Reshaping an antibody Fv against a phage MazG domain

The target is the putative catalytic core of the NTP pyrophosphohydrolase MazG from an uncultured Caudovirales phage. All structures here are computed, and every change in binding is a prediction rather than a measurement.

Target sequence: MSWNQIEMDVIRWSEERGIIPNSTSVAQYRKAQEEMHELHTALINRNRADIIDGLGDVLVCLINVAALENVDLTHCLLTAYNEIKDRKGHMNAGGIFVKEPQSPDL

Starting design: VH: QVQLQQPGAELVKPGASVKMSCKASGYVFTSGTMTWVKQRPGQGLEWIGDIKAKDGKTNYNEKFKSKATLTVDTSSSTAYMQLRSLTSEDSAVYYCARLFKSPALRVAFFDYWGQGTSVTVSS VL: DIVLTQSPVSLAVSLGQRATISCRASESVTEGDYSYMYWYQQKPGQAPKLLIYRASDLESGIPARFSGSGSRTDFTLTIHPVEADDVATYYCQQSVSGTLTFGGGTKLEIK

Folding the sequences together gives this model.
């Protein structure tokens, strides 16, 4: 299955279970926070099965947030990628990418 | 497992009315929109209208506004279509189908269908 | 209302070959990158079944030998390779501007 098919099926499932018509984007965001905490525990414990489940569960919550806000999460991701694809920077000591300041040639 | 149950057949006389049911299961009925489609023998599909289960708001094809009335009973998860002033032109199979509509993904399609009710208007 | 015209009205295709079904809309059913076009299969005595949404996205559980393409006013359903189970009538549907219309159907037979 492609990403687009899975995204569609998640939203259809959420509609069938009454999540989309009866929940709120903030409520699904709070659920995403819970799933992110579980993912963090899985990462610390190096539990492969729990990492897979946690990543999937966070994505399902974010798909529901987007659906409740009438946006396509895939479009949101593409927008973010288009913003970063030519971004320059370096890695810091903590393993985090630090973006280069914007050029002053305004 | 979403299921839409319709009665199999109705035999009716010209000039009468018929009311047919579509009983839904496997999803939250009040979250959905039910659609009705006509198909005459050997012919294509014709959209009649839809009804939101939550509030009973309807949207009709202009061709069917004087012919069909759509209602819901949320306590039984059942949608109804009444056809009035029946003629031989009304002899057809009538499907109910769930309209899946997502503003986020910009789609509106029929993902689950009943097996249809065959209406025969005999003189 | 947007009129959908399907062609051919019927076709016969040998097993293992390619079937091509056309749907032409009287107005564009595409906005930006989103096409409001869908394909259904109806086998004799059965209700229609969704095959394709957004012109080219395959419904879950539908074999990959079904594919859709096109934009604006011209759309195609392709079946390759054709199998005996594909004997059916195929319908296009559009959902632009809140109105829903179907094409007239295309009957596929095995020759």
């Amino acid at each position: 299955m492609s990403w687009n098919q899975i995204e569609m099926d998640v939203i259809r499932w959420s509609e069938e279970r009454g999540i989309i018509p009866n929940s709120t984007s903030v409520a699904q965001y709070r659920k995403a926070q819970e799933e992110m905490h579980e993912l963090h525990t899985a990462l610390i414990n190096r539990n492969r099965a729990d990492i897979i489940d946690g990543l999937g569960d966070v994505l399902v919550c974010l798909i529901n947030v987007a659906a409740l806000e009438n946006v396509d999460l895939t479009h949101c991701l593409l927008t973010a990628y288009n913003e970063i694809k030519d971004r320059k920077g370096h890695m810091n000591a903590g393993g985090i990418f630090v973006k280069e300041p914007q050029s002053p040639d305004l | 497992q979403v299921q839409l149950q319709q009665p199999g057949a109705e035999l009716v006389k010209p000039g009468a009315s018929v009311k047919m049911s579509c009983k839904a299961s496997g999803y939250v009925f009040t979250s959905g929109t039910m659609t009705w489609v006509k198909q005459r023998p050997g012919q294509g599909l014709e959209w009649i209208g839809d009804i939101k289960a939550k509030d009973g708001k309807t949207n009709y094809n202009e061709k069917f506004k004087s012919k069909a009335t759509l209602t819901v009973d949320t306590s039984s998860s059942t949608a109804y279509m009444q056809l009035r002033s029946l003629t031989s032109e009304d002899s057809a199979v009538y499907y109910c189908a769930r309209l899946f509509k997502s503003p986020a993904l910009r789609v509106a399609f029929f993902d689950y269908w009943g097996q249809g009710t065959s209406v025969t208007v005999s003189s | 209302d947007i009129v959908l015209t399907q062609s051919p009205v019927s076709l016969a295709v040998s097993l293992g070959q390619r079937a091509t079904i056309s749907c032409r809309a009287s107005e564009s059913v595409t906005e930006g990158d989103y096409s409001y076009m869908y394909w259904y299969q109806q086998k004799p005595g059965q209700a229609p079944k969704l095959l394709i949404y957004r012109a080219s996205d395959l419904e879950s559980g539908i074999p990959a030998r079904f594919s859709g393409s096109g934009s604006r006013t011209d759309f195609t359903l392709t079946i390759h390779p054709v199998e005996a189970d594909d004997v059916a009538t195929y319908y296009c549907q559009q959902s632009v501007s809140g109105t829903l219309t179907f094409g007239g159907g295309t009957k596929l037979e095995i020759k």

Numbering runs sequentially along each chain, without an antibody scheme. Binder residues are marked VH or VL, and unmarked residues belong to the target. Each trial alters the parent, meaning the best design so far.

The starting Fv sits along the target's first helix. In CDR-H3, VH Phe100, Leu105, Val107 and Phe109 gather around Met8, while VH Pro103 and Ala104 reach the Asn70 loop. VH Arg98 forms a salt bridge with Glu16, and VH Asp111 and VL Glu59 both pair with Arg12. CDR-H1 covers the end of the helix, with hydrogen bonds from VH Val28 and Ser31 to the target's backbone.

1. With VH p.Asp111Ala / VL p.Tyr53Asn, the modelled interaction gets stronger, and this becomes the parent. VH Asp111 bridged to Arg12 but also lay near the like-charged Glu16, and alanine removes both interactions. VL Asn53, in the framework, only grazes Met8, against which the tyrosine rested. Meanwhile VH Arg98 switches its salt bridge from Glu16 to Glu15, VH Tyr112 settles against Glu16, and VL Arg54 bonds to the Asn4 backbone. Relief of charge crowding may explain the gain, though neither substitution is tested alone.

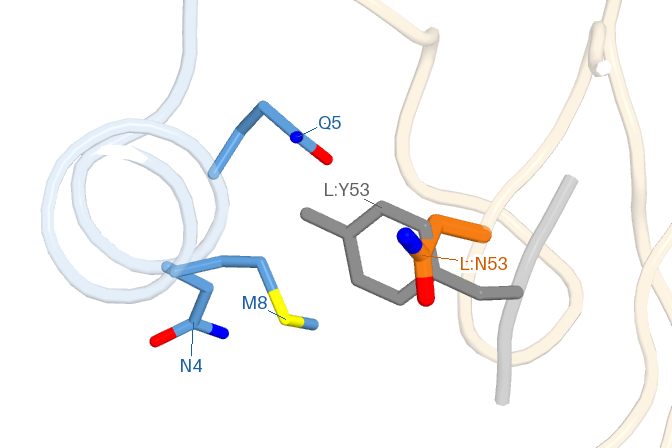
VL p.Tyr53Asn near Asn4, Gln5 and Met8, with the old side chain gray, the new one orange and target residues blue. The close-ups each come from a single predicted structure, whose polar contacts are dashed; the text counts only contacts that most of the models share.

2. VH p.Ala104His / VL p.Asp57Gln makes the modelled interaction much weaker, and no reliable pose emerges. In the parent, VH Ala104 fits against Asn70 and Val71, whereas VL Asp57 in CDR-L2 only skims the start of the target chain. A histidine ring may fit that loop less well than a methyl group.

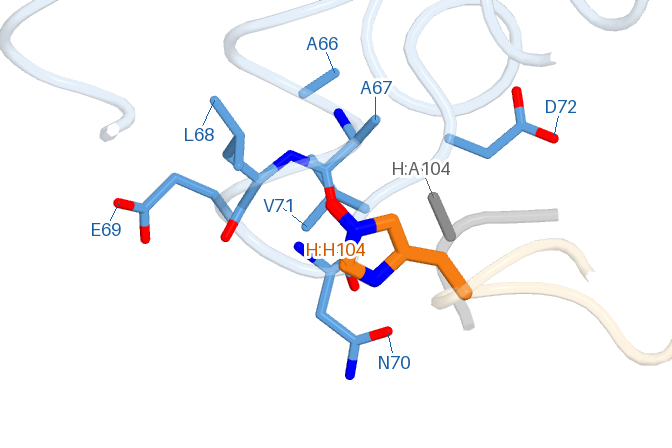
VH p.Ala104His beside the stretch from Ala66 to Asp72.

3. After VH p.Ala104Met / VL p.Asp33Arg / VL p.Tyr34Leu, the modelled interaction is far weaker, with no dependable placement. Methionine is hydrophobic like alanine but much longer, so fit at Asn70 and Val71 is again a suspect. CDR-L1 also changes, however, reversing a charge at the interface's edge and losing the ring that lay against Asn4.

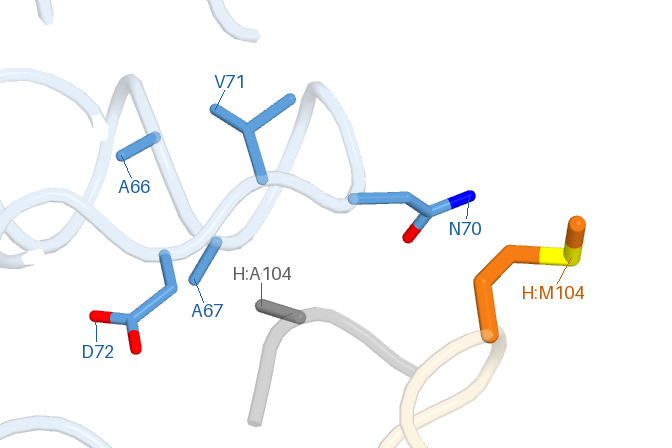
VH p.Ala104Met overlaid on the parent's pose, near Asn70, Val71 and Asp72.

4. VH p.Ser31Trp / VH p.Arg98Ile / VH p.Phe100Arg / VL p.Leu58Ile weakens the modelled interaction sharply, leaving the pose unresolved. VH Ser31 bonded to the Glu15 backbone, VH Arg98 paired with its carboxylate, and VH Phe100 covered Met8, Ile11, Arg12 and Glu15. The variant thus adds bulk, deletes a salt bridge and puts a positive charge near Arg12, any of which could be costly. VL Leu58 made only slight contact with Gln5.

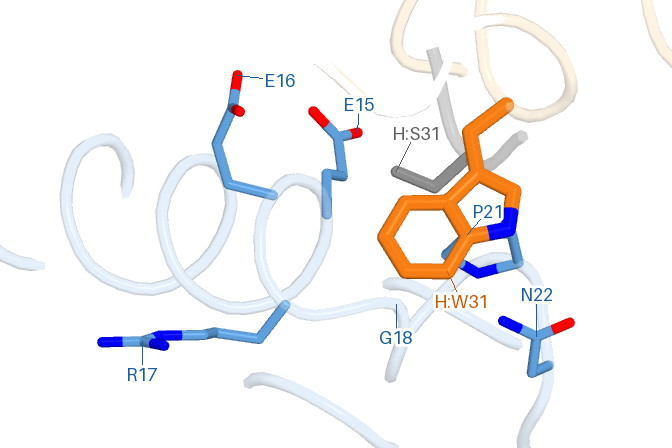
VH p.Ser31Trp near Glu15, Gly18 and Pro21.

5. For VH p.Tyr27Trp / VH p.Leu105Ile / VL p.Arg54Ser, the modelled interaction gets much weaker, and the complex cannot be placed with confidence. The parent sets VH Tyr27 against Glu16 and VH Leu105 among Met8, Ile11 and Asp72. Tryptophan is larger and isoleucine branches closer to the backbone, so either could disturb the fit. Serine probably cannot reach the Asn4 backbone as VL Arg54 does.

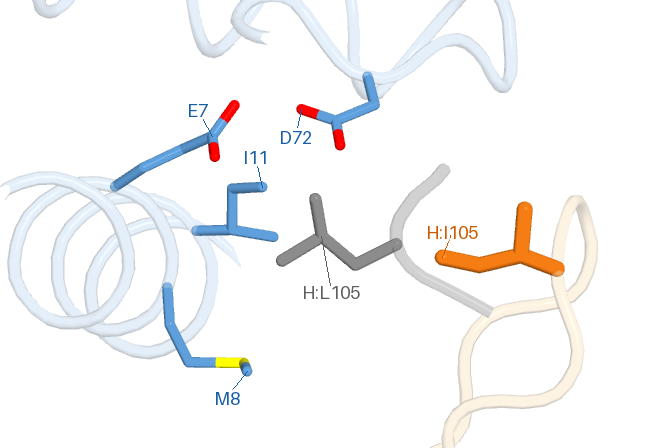
VH p.Leu105Ile overlaid on the parent's pose, among Glu7, Met8, Ile11 and Asp72.

6. VH p.Ser31Asn / VL p.Asn53Gly gives a far weaker modelled interaction and no trustworthy pose. VH Ser31 lies against Pro21 while bonding to the Glu15 backbone. Asparagine can donate a hydrogen bond too, but its longer reach may not suit that spacing. VL Asn53 contributed little contact, although glycine could loosen the framework just before CDR-L2.

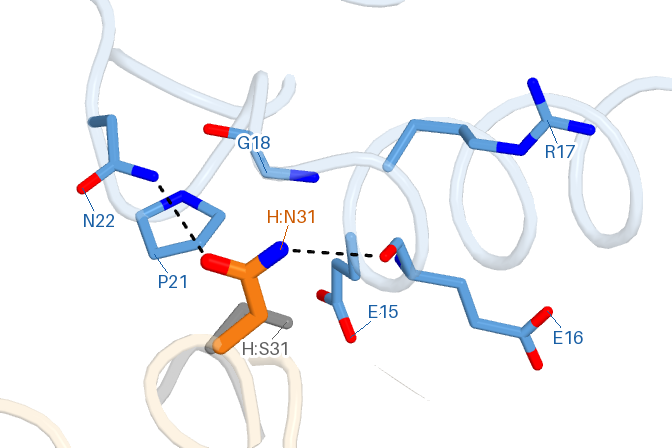
VH p.Ser31Asn beside Glu15, Pro21 and Asn22.

7. Under VH p.Val28Ile / VH p.Phe100Tyr / VH p.Pro103Ala / VL p.Ser60Arg, the modelled interaction becomes much weaker. VH Tyr100 gains a hydrogen bond to Glu15 but leaves Met8 and Ile11. CDR-H1 largely lets go: VH Ile28 lacks valine's backbone bond to Glu16 and its packing on Arg17 and Gly18, and VH Tyr27 and Ser31 lose their contacts. VH Ala103 only brushes Asn70, and VL Arg60 stays marginal. New polar contacts, including VH Ser102 to Glu15 and VH Arg98 to Glu16, apparently cannot offset these losses.

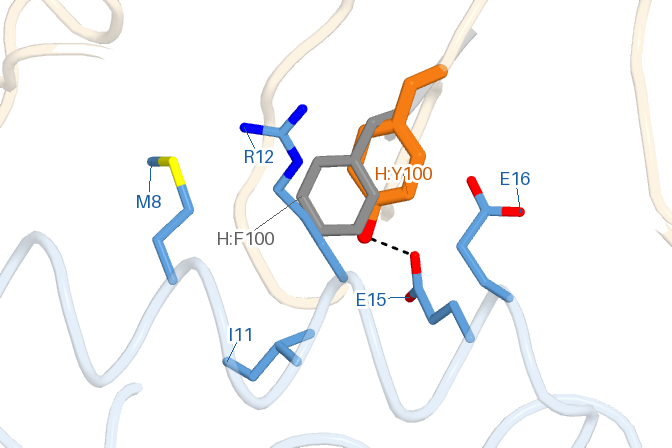
VH p.Phe100Tyr facing Met8, Ile11, Arg12, Glu15 and Glu16.

8. VH p.Arg98Gln / VH p.Phe100Leu / VH p.Ser102Ala / VL p.Tyr34His leaves the modelled interaction far weaker and the binding mode uncertain. Neutral glutamine cannot keep the salt bridge to Glu15, and leucine offers the helix less surface than phenylalanine. VH Ser102 scarcely met Ile11, while VL Tyr34 rested on Asn4. The loss cannot be pinned on one substitution.

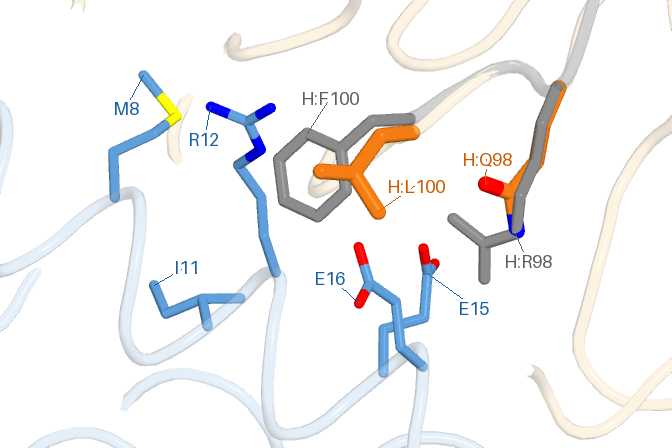
VH p.Phe100Leu and VH p.Arg98Gln overlaid on the parent's pose, along Met8, Ile11, Arg12, Glu15 and Glu16.

9. The modelled interaction under VH p.Phe100Val / VH p.Pro103Arg / VH p.Leu105Tyr / VL p.Asn53Arg is much weaker, without a convincing pose. Both CDR-H3 side chains that span Met8 and Ile11 are replaced, one shrinking and one growing. Arginines also arrive at positions facing Asn70 and Met8, neither of which offers an opposite charge.

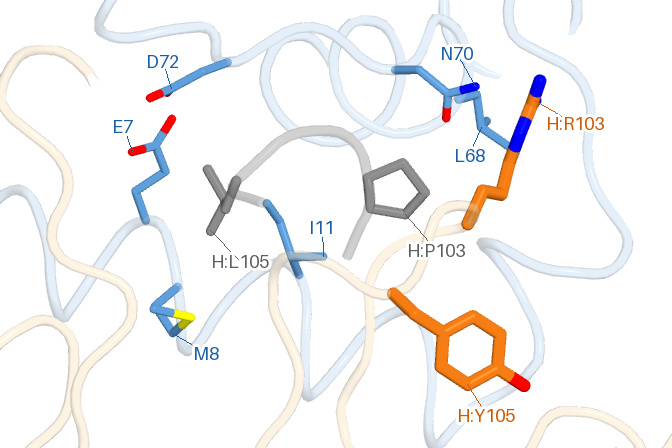
VH p.Leu105Tyr and VH p.Pro103Arg overlaid on the parent's pose, near Met8, Ile11, Asn70 and Asp72.

10. VH p.Arg98Lys / VL p.Gly32Asp / VL p.Asn53Tyr makes the modelled interaction stronger and is carried forward. Lysine preserves the Glu15 salt bridge, the restored VL Tyr53 packs against Met8 again, and VL position 32 has no lasting target contact before or after. VL Leu58 regains a backbone hydrogen bond to Gln5, while the bonds from VL Arg54 to Asn4 and VL Glu59 to Gln5 disappear. The tyrosine's successful return hints that VH Ala111 drove the gain in trial 1, without proving it.

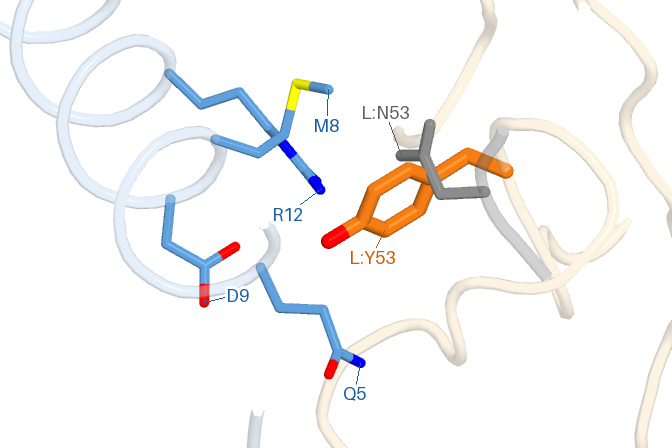
VL p.Asn53Tyr near Gln5, Met8, Asp9 and Arg12.

11. With VH p.Pro103Leu / VL p.Ser35Thr / VL p.Val96Phe / VL p.Ser97Thr, the modelled interaction gets stronger, giving a new parent. Leucine keeps proline's contact with Asn70, and none of the substituted VL positions steadily touches the target. The gains appear elsewhere: VH Leu105 extends to Glu7, VH Ser31 recovers Pro21 (lost in trial 10), and VL Tyr34 bonds to Asp72. The loops may settle differently, but the contacts do not reveal which substitution is responsible.

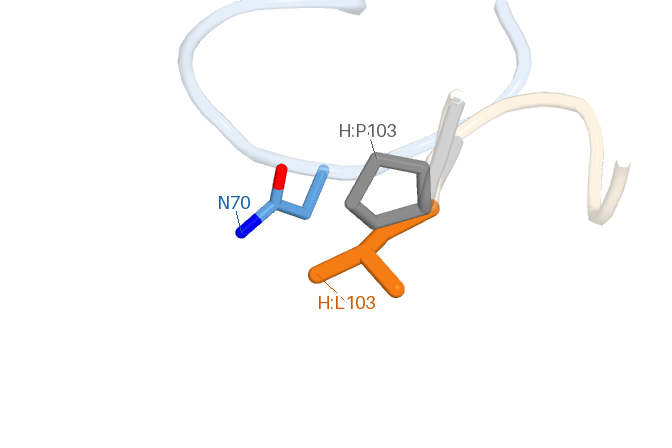
VH p.Pro103Leu beside Asn70.

12. VH p.Leu105Glu / VL p.Tyr53Phe greatly weakens the modelled interaction, and no firm pose is found. VH Leu105 covered Met8 and Ile11 between the acidic Glu7 and Asp72, so a carboxylate there plausibly sacrifices hydrophobic contact and adds repulsion. The VL change, next to Met8, removes only a hydroxyl, but its share is unknown.

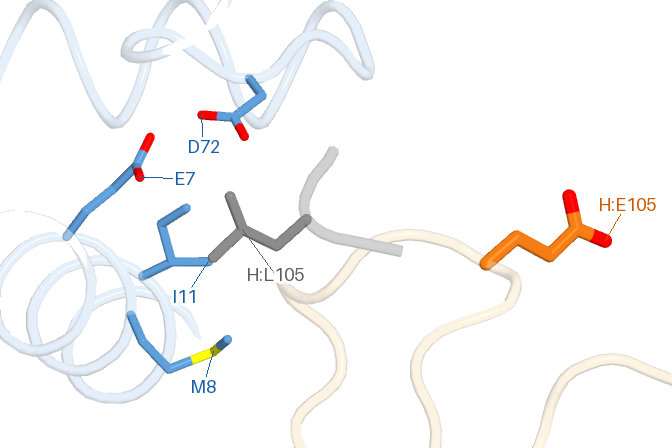
VH p.Leu105Glu overlaid on the parent's pose, among Glu7, Met8, Ile11 and Asp72.

13. Following VH p.Ser31Lys / VH p.Leu105Phe / VL p.Tyr53Lys / VL p.Asp57Ser, the modelled interaction is much weaker and the pose unreliable. Lysines displace the small serine at the Glu15 backbone and the ring against Met8, while VL Asp57 had little hold on Gln5. Phenylalanine keeps VH position 105 hydrophobic but, like isoleucine and tyrosine, may have an unsuitable shape.

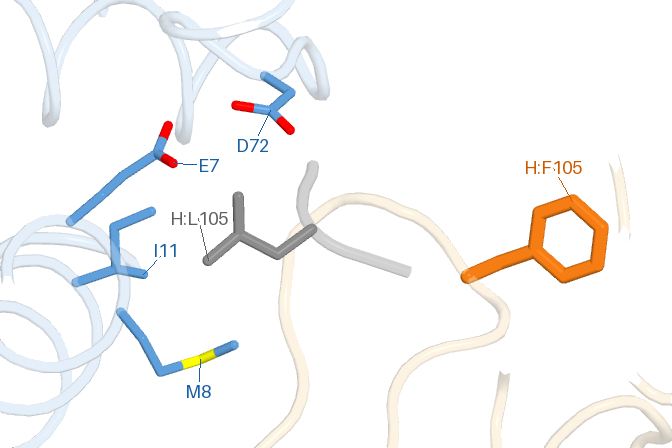
VH p.Leu105Phe overlaid on the parent's pose, facing Glu7, Met8, Ile11 and Asp72.

14. VH p.Phe100Leu / VH p.Ala104Gly / VL p.Leu58Val / VL p.Glu59Asp yields a far weaker modelled interaction, with no settled pose. Each side chain keeps its broad character but shrinks. That could thin the packing on the helix and the Asn70 loop, shift the VL backbone bonded to Gln5, and strain the salt bridge to Arg12.

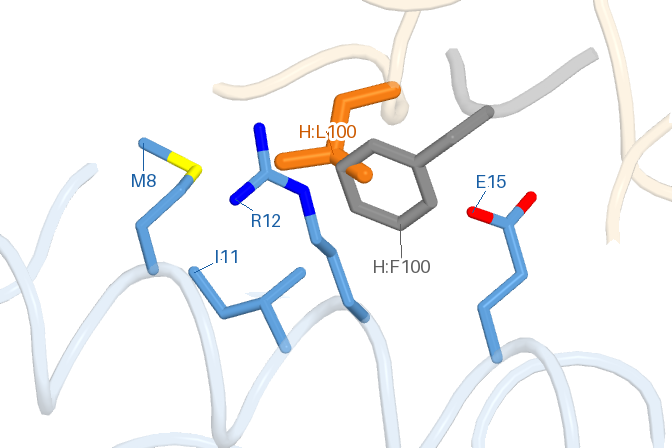
VH p.Phe100Leu opposite Met8, Ile11, Arg12 and Glu15.

15. With VH p.Tyr27Thr / VH p.Phe109Tyr, the modelled interaction gets weaker, and the parent stays. VH Thr27 exchanges ring packing on Glu16 for a hydrogen bond to its backbone. VH Tyr109 keeps Met8 but bonds to Arg12 instead of packing against it. VL Ser60 gains a bond to Asp9, while the VH Lys98 salt bridge to Glu15 is lost. As in trial 7, added hydrogen bonds seem not to repay what is given up.

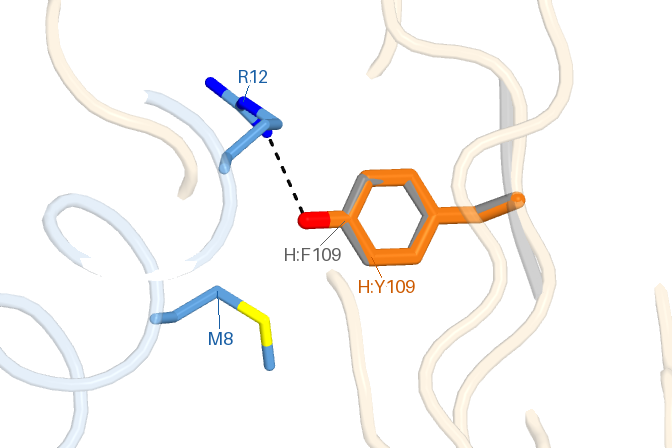
VH p.Phe109Tyr beside Met8 and Arg12.

The best design is that of trial 11, carrying VH p.Arg98Lys / VH p.Pro103Leu / VH p.Asp111Ala / VL p.Gly32Asp / VL p.Ser35Thr / VL p.Val96Phe / VL p.Ser97Thr. Its modelled interaction is much stronger than the starting design's, though confidence in the predicted interface is only moderate.

Final design: VH: QVQLQQPGAELVKPGASVKMSCKASGYVFTSGTMTWVKQRPGQGLEWIGDIKAKDGKTNYNEKFKSKATLTVDTSSSTAYMQLRSLTSEDSAVYYCAKLFKSLALRVAFFAYWGQGTSVTVSS VL: DIVLTQSPVSLAVSLGQRATISCRASESVTEDDYTYMYWYQQKPGQAPKLLIYRASDLESGIPARFSGSGSRTDFTLTIHPVEADDVATYYCQQSFTGTLTFGGGTKLEIK

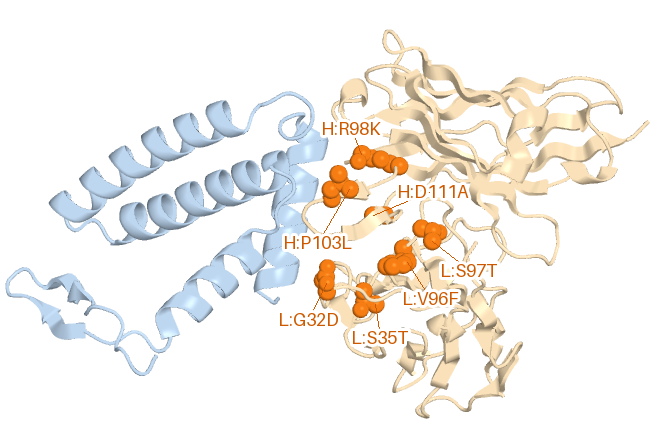
The whole final complex, with the target pale blue, the binder pale orange and side chains that differ from the start as orange spheres.

Every trial combines substitutions, so preferences at single positions remain inferences. The predictions favor a closely fitted hydrophobic cover over Met8 and Ile11, centred on VH Phe100 and Leu105 and supported by VH Val107, VH Phe109 and VL Tyr53. At the Asn70 loop they favor alanine at VH 104, with leucine accepted at VH 103. At the helix end they favor VH Tyr27 against Glu16, and VH Val28 and a small VH Ser31 holding the backbone. The favored charges are a positive one at VH 98 for Glu15, glutamate at VL 59 for Arg12, and none at VH 111 beside Glu16. They disfavor resizing VH 31, 100, 104 or 105, placing charge in the hydrophobic cover, and trading established packing for extra hydrogen bonds.